Nanobody design against a Sphingopyxis EexN family lipoprotein

An exposed phenylalanine, flanked by arginines on a helix, marks one end of this site on an EexN family lipoprotein from Sphingopyxis. The rest is mostly helical, mixing small side chains with glutamates. The binder is a nanobody (VHH) of 122 residues. All structures and binding outcomes here are computer predictions, not measurements.

Target sequence: MTLAIAVTLAACGRSEPRSLQYFESHLEEARDIVAACEDDTHRGDECQNASIAVETAEAREKFKRFRGK

Starting binder: QVQLQESGGGLVQPGGSLRLSCSASGSLSNIFLVGWYRQALGKQRELVANIYINGVTDYIDSVKGRFTISRDNAKNMVYLQMNSLKPEDTAVYFCNAIGLRLNRELRGKEYWGQGTQVTVSS

Modelled complex:
Amino acid sequence: MTLAIAVTLAACGRSEPRSLQYFESHLEEARDIVAACEDDTHRGDECQNASIAVETAEAREKFKRFRGK
Amino acid sequence: QVQLQESGGGLVQPGGSLRLSCSASGSLSNIFLVGWYRQALGKQRELVANIYINGVTDYIDSVKGRFTISRDNAKNMVYLQMNSLKPEDTAVYFCNAIGLRLNRELRGKEYWGQGTQVTVSS
Repeated sequence: MTLAIAVTLAACGRSEPRSLQYFESHLEEARDIVAACEDDTHRGDECQNASIAVETAEAREKFKRFRGK
Repeated sequence: QVQLQESGGGLVQPGGSLRLSCSASGSLSNIFLVGWYRQALGKQRELVANIYINGVTDYIDSVKGRFTISRDNAKNMVYLQMNSLKPEDTAVYFCNAIGLRLNRELRGKEYWGQGTQVTVSS
């Protein structure tokens, strides 16, 4: 079933790339975008933004585990 | 192919300051993170601080408030300002860098410098 939600402000047909700040708050979406960028099904500025968000979150989580020892 | 070279180590009295530098042969704009590690005699190398491409920083608890990591992409330099030094800070300090995963040349590779000695002693 397709939910046809017309979000006129956020989805007004503009194709602005989602920002780094957006992906930092939406890591599940960021991970999906990184995966799509790795297999070339997604391109553009979102790839770098999503990748930075995901890589930073992963590295910071690893740092926290290291520090907590 | 990134080469890292540390400098700025030396002998200093307790309470003193040192500024370590890490020079990169390639552009830091493609480097996802730079970290400083240290290794004291007879101990394992430990992560001290990270700075990420987006400017966020992390520090281990024992150096918070005393050490500051910073990054100058225009000069391809990363710095570790070390204040209020203590004898337990004595170690060889290593610069570490990890390239962006999606950058074709770097592909998330990890790079290390050769280290610079910091000795804090009266």

Numbering runs sequentially along each chain and follows no antibody scheme. Each trial changes the incumbent, the best design so far, and is compared with it.

Trial 1 is Y52W/Y59M, both in CDR2. Binder Y52 lies against target T56, A59 and R60, while binder Y59 only grazes F63 and R67. This pair is predicted to weaken affinity greatly. No reliable pose emerges, so there are no new contacts to read. Tryptophan may fit the tyrosine's place poorly, but the changes cannot be separated.

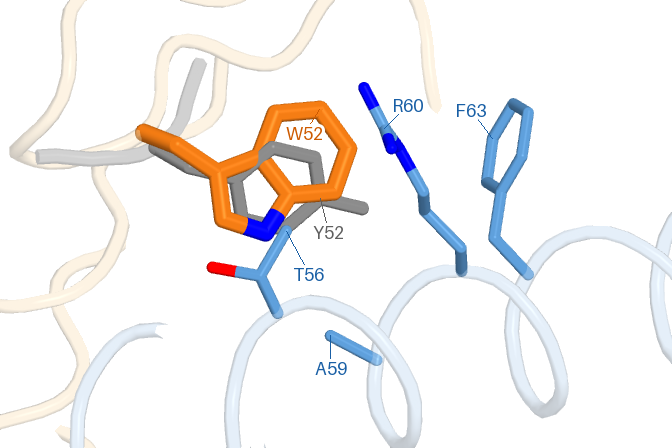
Y52W near target T56, A59, R60 and F63, with the old side chain gray, the new one orange and target residues blue. In every panel, a dashed line is a polar contact in that particular model; only those that persist from model to model count as bonds in the text.

Trial 2 is D58N/L102F. In CDR2, D58 forms a salt bridge with target R60 and touches F63. In CDR3, L102 rests on target E38, C47 and S51. Changed this way, the binder is expected to bind far less strongly. F102 extends to target V34 and C37, but neutral N58 keeps only F63, and the salt bridge from binder D61 to target R67 also goes. Lost charge pairing plausibly outweighs the added packing.

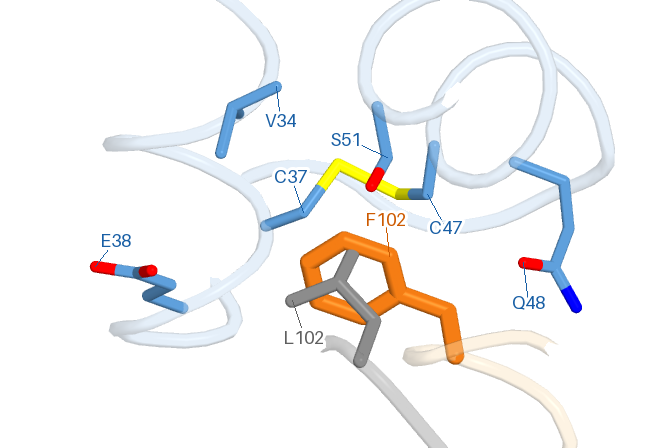
L102F among target V34, C37, E38, C47, Q48 and S51.

Trial 3 is R101H/L102F. In CDR3, R101 has a salt bridge to target E38 and a backbone hydrogen bond to E55, and L102 touches E38, C47 and S51. All told, this variant is predicted to bind more strongly, and it becomes the incumbent. H101 hydrogen bonds to E38, F102 again reaches V34 and C37, and binder L100 settles on target Q48 and I52. The broader ring probably covers the nonpolar surface near the cysteines better, though histidine may share the credit. The result also points to D58N as the liability in trial 2.

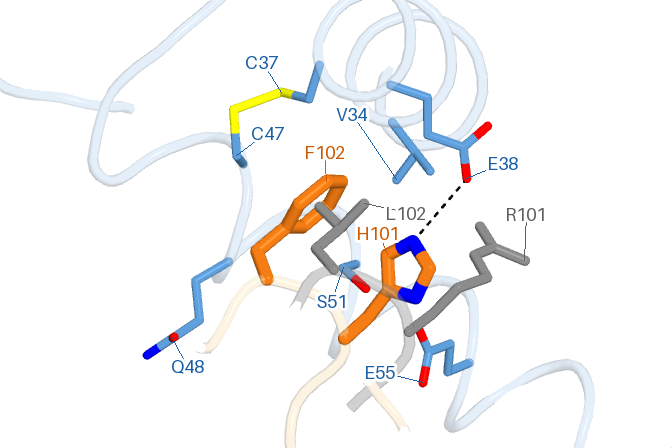
R101H/L102F with target V34, C37, E38, C47, S51 and E55.

Trial 4 is F32H/Y59L. F32, in CDR1, leans on target E55 and T56, and binder Y59 brushes F63. The model classes the pair as affinity-reducing. H32 hydrogen bonds to the backbone of E55 and T56 but no longer packs against T56, while L59 stays peripheral. Binder H101 exchanges its bond to E38 for a backbone bond to E55. Position 32 may prefer a nonpolar side chain, even when a polar one finds partners.

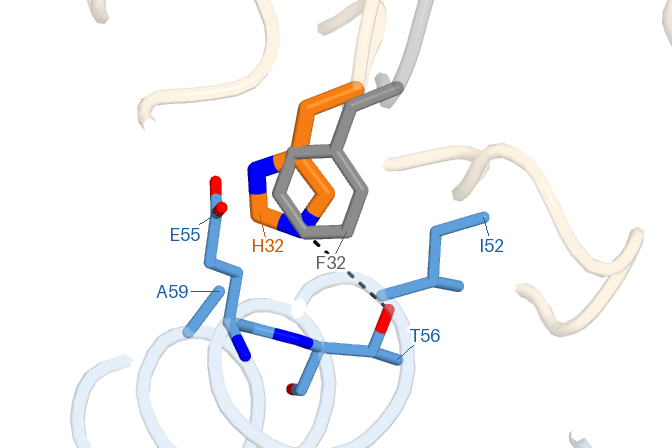
F32H beside target I52, E55, T56 and A59.

Trial 5 is L33D/F102L. L33, in CDR1, scarcely reaches target A59, while F102 covers V34, C37, E38, C47 and S51. In the prediction, this design binds far more weakly than the incumbent. D33 finds no stable partner, L102 retains only C47 and S51, and binder L100 leaves Q48 and I52. Removing the ring likely loosens CDR3, and a new negative charge near target glutamates may add to the cost.

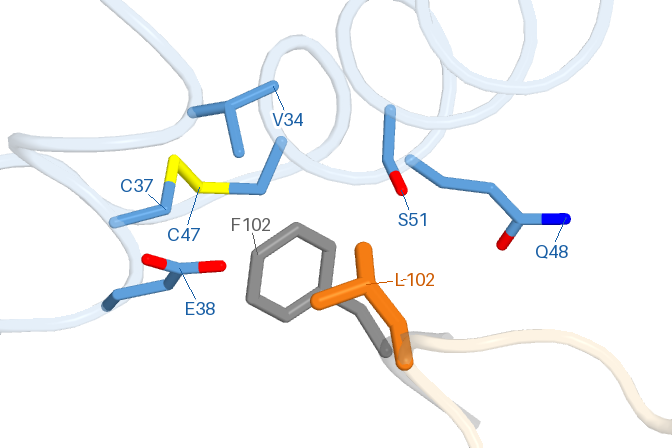
F102L among target V34, C37, E38, C47, Q48 and S51.

Trial 6 is D58E/H101Y. Binder D58 pairs with target R60 and packs against it and F63, and H101 hydrogen bonds to E38. Predicted affinity falls sharply with these changes. Yet binder E58 preserves the aspartate's contacts, and Y101 keeps the hydrogen bond while adding packing on E38. The contacts do not explain the loss.

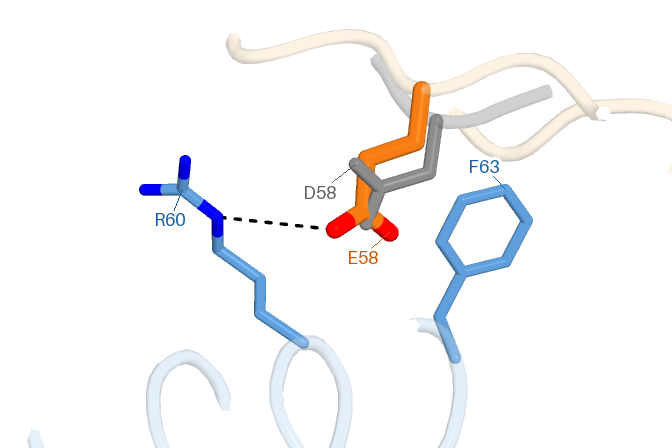
D58E next to target R60 and F63.

Trial 7 is L100R/F102Y, both in CDR3. L100 sits on target Q48 and I52, and F102 spans V34, C37, E38, C47 and S51. With both changes, the binder should bind much less strongly, according to the model. R100 touches the same residues as the leucine, but Y102 holds only C37 and C47. Placing a charge against nonpolar I52 may be costly and may shift the loop, although neither change is isolated.

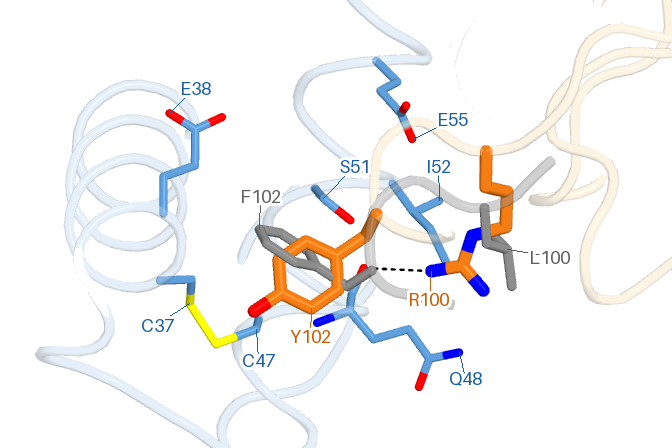
L100R/F102Y with target C37, C47, Q48, S51 and I52.

Trial 8 is F32N/N50I. F32 contacts target E55 and T56, and N50, in CDR2, contacts F63. Overall, the variant is computed to bind far more weakly, and the model cannot place it with confidence. A second polar replacement at 32 fits the suggestion from trial 4, but the branched isoleucine at 50 could equally be responsible.

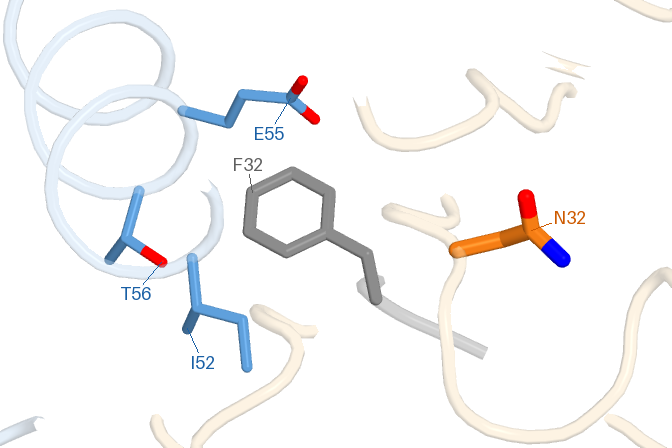
F32N near target I52, E55 and T56.

Trial 9 is F32L/Y59F. F32 again starts on target E55 and T56, with binder Y59 at the fringe of F63. The pair is predicted to be affinity-enhancing and is carried forward. L32 keeps both contacts, and F59 only skims F63 and R67. Elsewhere, binder L47 meets target F66, and the backbones of H101 and F102 hydrogen bond to E55 as H101 releases E38. Position 32 apparently needs no ring, and a smaller nonpolar group may let CDR3 seat differently, though Y59F could contribute.

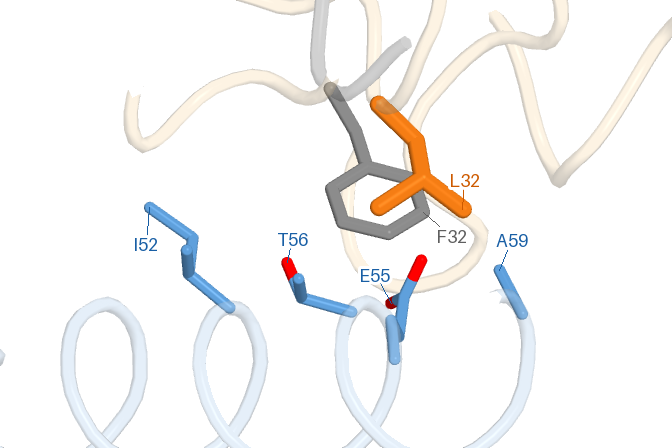
F32L beside target I52, E55, T56 and A59.

Trial 10 is D58Y/H101D. Binder D58 has its salt bridge to target R60 and its contact with F63, while H101 lies against E55 and hydrogen bonds to it. Modelled binding is far weaker than the incumbent's, with no dependable pose. Both changes look electrostatically unfavorable: one removes the partner of R60, and the other puts a carboxylate near E55.

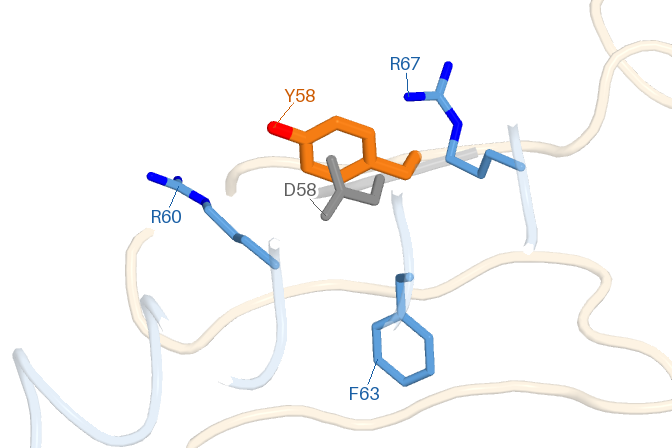
D58Y near target R60, F63 and R67.

Trial 11 is F59L/G99P. Binder F59 is only marginally in touch with target F63 and R67, and G99, in CDR3, has no lasting contact. These changes improve predicted affinity, giving a new incumbent. L59 remains marginal and P99 just brushes E55, but binder R107 gains a salt bridge to target E38. Proline restricts the backbone and may hold CDR3 in a useful shape, although its effect is not separated from that of F59L.

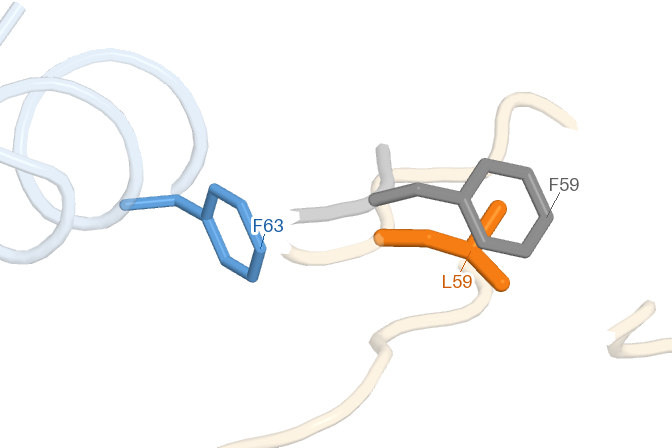
F59L near target F63.

Trial 12 is D58E/F102S. Binder D58 contacts target R60 and F63. F102 now rests on C47, Q48 and S51, with its backbone bonded to E55. So changed, the binder is expected to bind less strongly. Binder E58 keeps the salt bridge, while S102 retains the backbone bond but none of the packing. Serine is probably too small to cover this patch, though D58E, also present in trial 6, may carry its own cost.

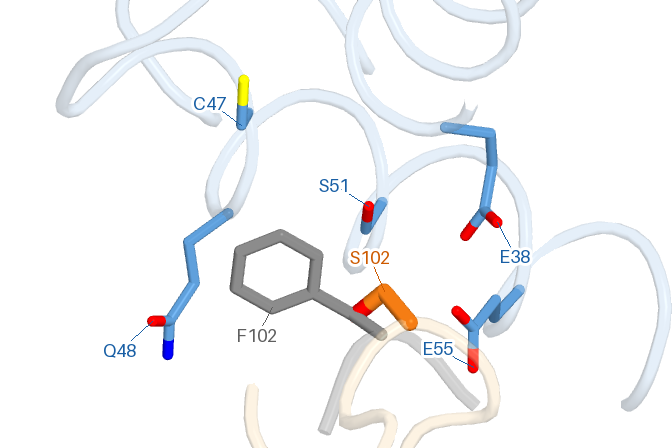
F102S with target E38, C47, Q48, S51 and E55.

Trial 13 is Y52P/F102Y. Binder Y52 covers target T56, A59 and R60, and F102 lies on C47, Q48 and S51 while bonding to E55. Taken together, the changes yield far weaker predicted binding. P52 reaches only T56, binder L32 comes off T56, and binder V56 comes off R60. Y102 keeps C47 and Q48 but loses S51 and E55. Proline probably leaves a gap on the helix and may distort CDR2.

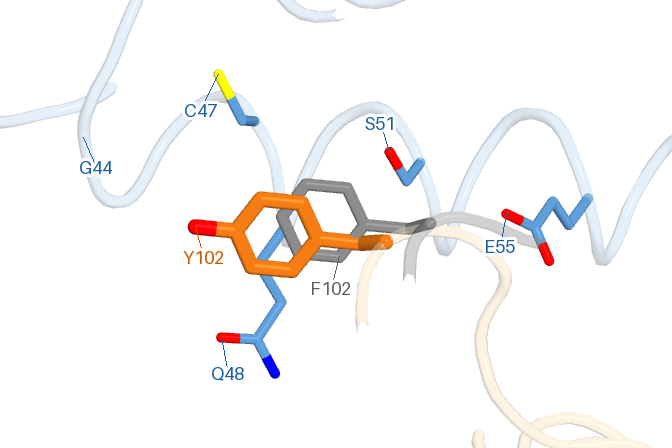
F102Y with target G44, C47, Q48, S51 and E55.

Trial 14 is Y52H/D58V. These CDR2 residues both meet target R60, with Y52 also on T56 and A59 and D58 also on F63. The model rates the pair as strongly affinity-reducing and gives no trustworthy pose. A smaller, more polar ring and a missing negative charge likely undermine the grip around R60 from both sides.

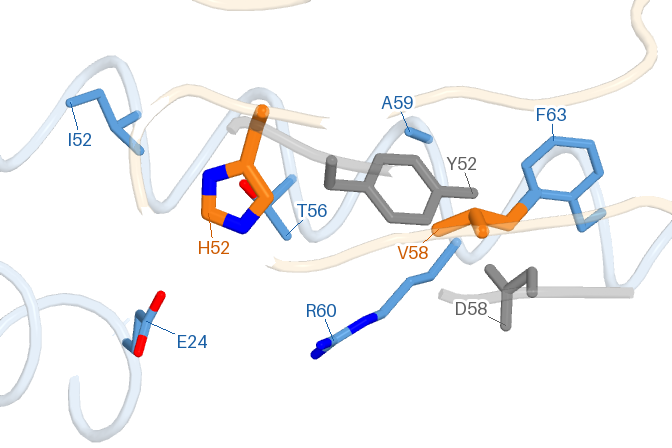
Y52H/D58V with target T56, A59, R60 and F63.

Trial 15 is L59Q/F102Y. Binder L59 grazes target F63 and R67, and F102 has its contacts with C47, Q48, S51 and E55. This design is predicted to bind about as strongly as the incumbent, which stays. Q59 is just as peripheral, and Y102 reproduces the phenylalanine's contacts. The hydroxyl seems tolerated here, which points to Y52P in trial 13 and, less directly because the background differs, to L100R in trial 7.

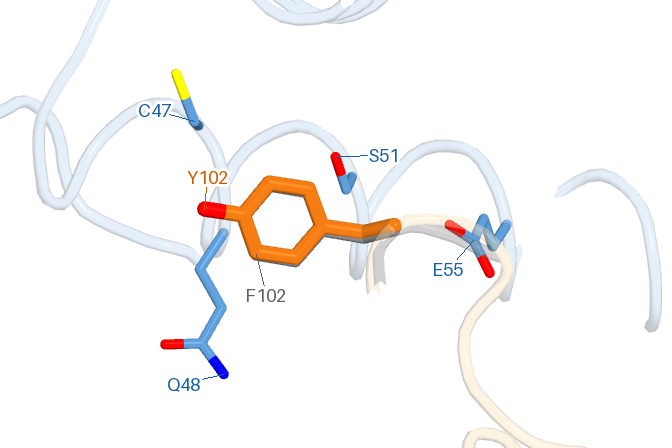
F102Y against target C47, Q48, S51 and E55.

Trial 16 is D58W/H101K. Binder D58 pairs with target R60 and touches F63, and the backbone of H101 bonds to E55. The changes lower predicted affinity. W58 gives up both partners for R67. K101 keeps the backbone bond, packs against E55 and forms a salt bridge with the target's E58, while binder R104 pairs with E38 and L33 reaches F63. These gains apparently fail to offset the loss at R60.

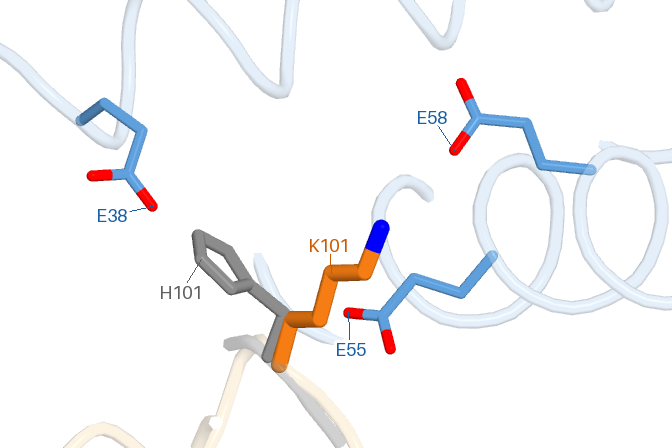
H101K with target E38, E55 and E58.

The best design is the one from trial 11, carrying F32L/Y59L/G99P/R101H/L102F relative to the start. It is predicted to bind far better than the starting nanobody, with a confidently modelled interface.

Final binder: QVQLQESGGGLVQPGGSLRLSCSASGSLSNILLVGWYRQALGKQRELVANIYINGVTDLIDSVKGRFTISRDNAKNMVYLQMNSLKPEDTAVYFCNAIPLHFNRELRGKEYWGQGTQVTVSS

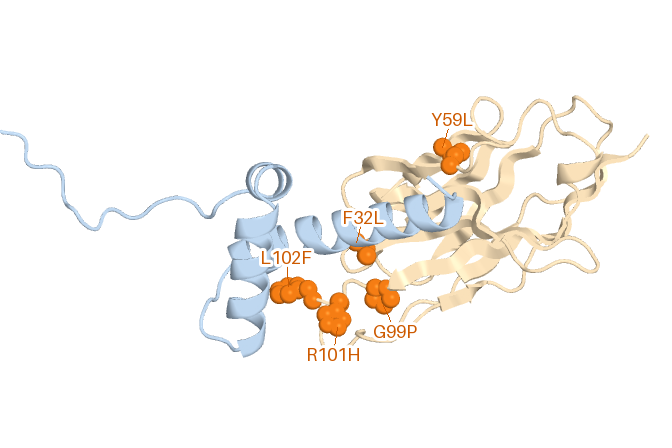
The final complex, with the target pale blue, the binder pale orange and side chains that differ from the start shown as orange spheres.

The predictions favor keeping binder Y52 over target T56, A59 and R60, and binder D58 paired with R60 beside F63. Every variant replacing either fares worse, even with glutamate at 58, though always alongside another change. Around them, the best design retains binder I53 on target I52, N54 bonded to E24, framework L47 and I60 on F63, and D61 paired with R67. Position 59 lies at the edge and appears permissive.

Toward the other end, the predictions favor leucine at binder 32 against target E55 and T56, leucine at 100 against I52, and an aromatic ring at 102 over C47, Q48 and S51. Proline at 99 and histidine at 101 accompany backbone bonds from CDR3 to E55, while binder R104 and R107 meet acidic D40 and E38. They disfavor designs with a polar residue at 32, a charge at 100, a smaller side chain at 102, or a new carboxylate at 33 or 101.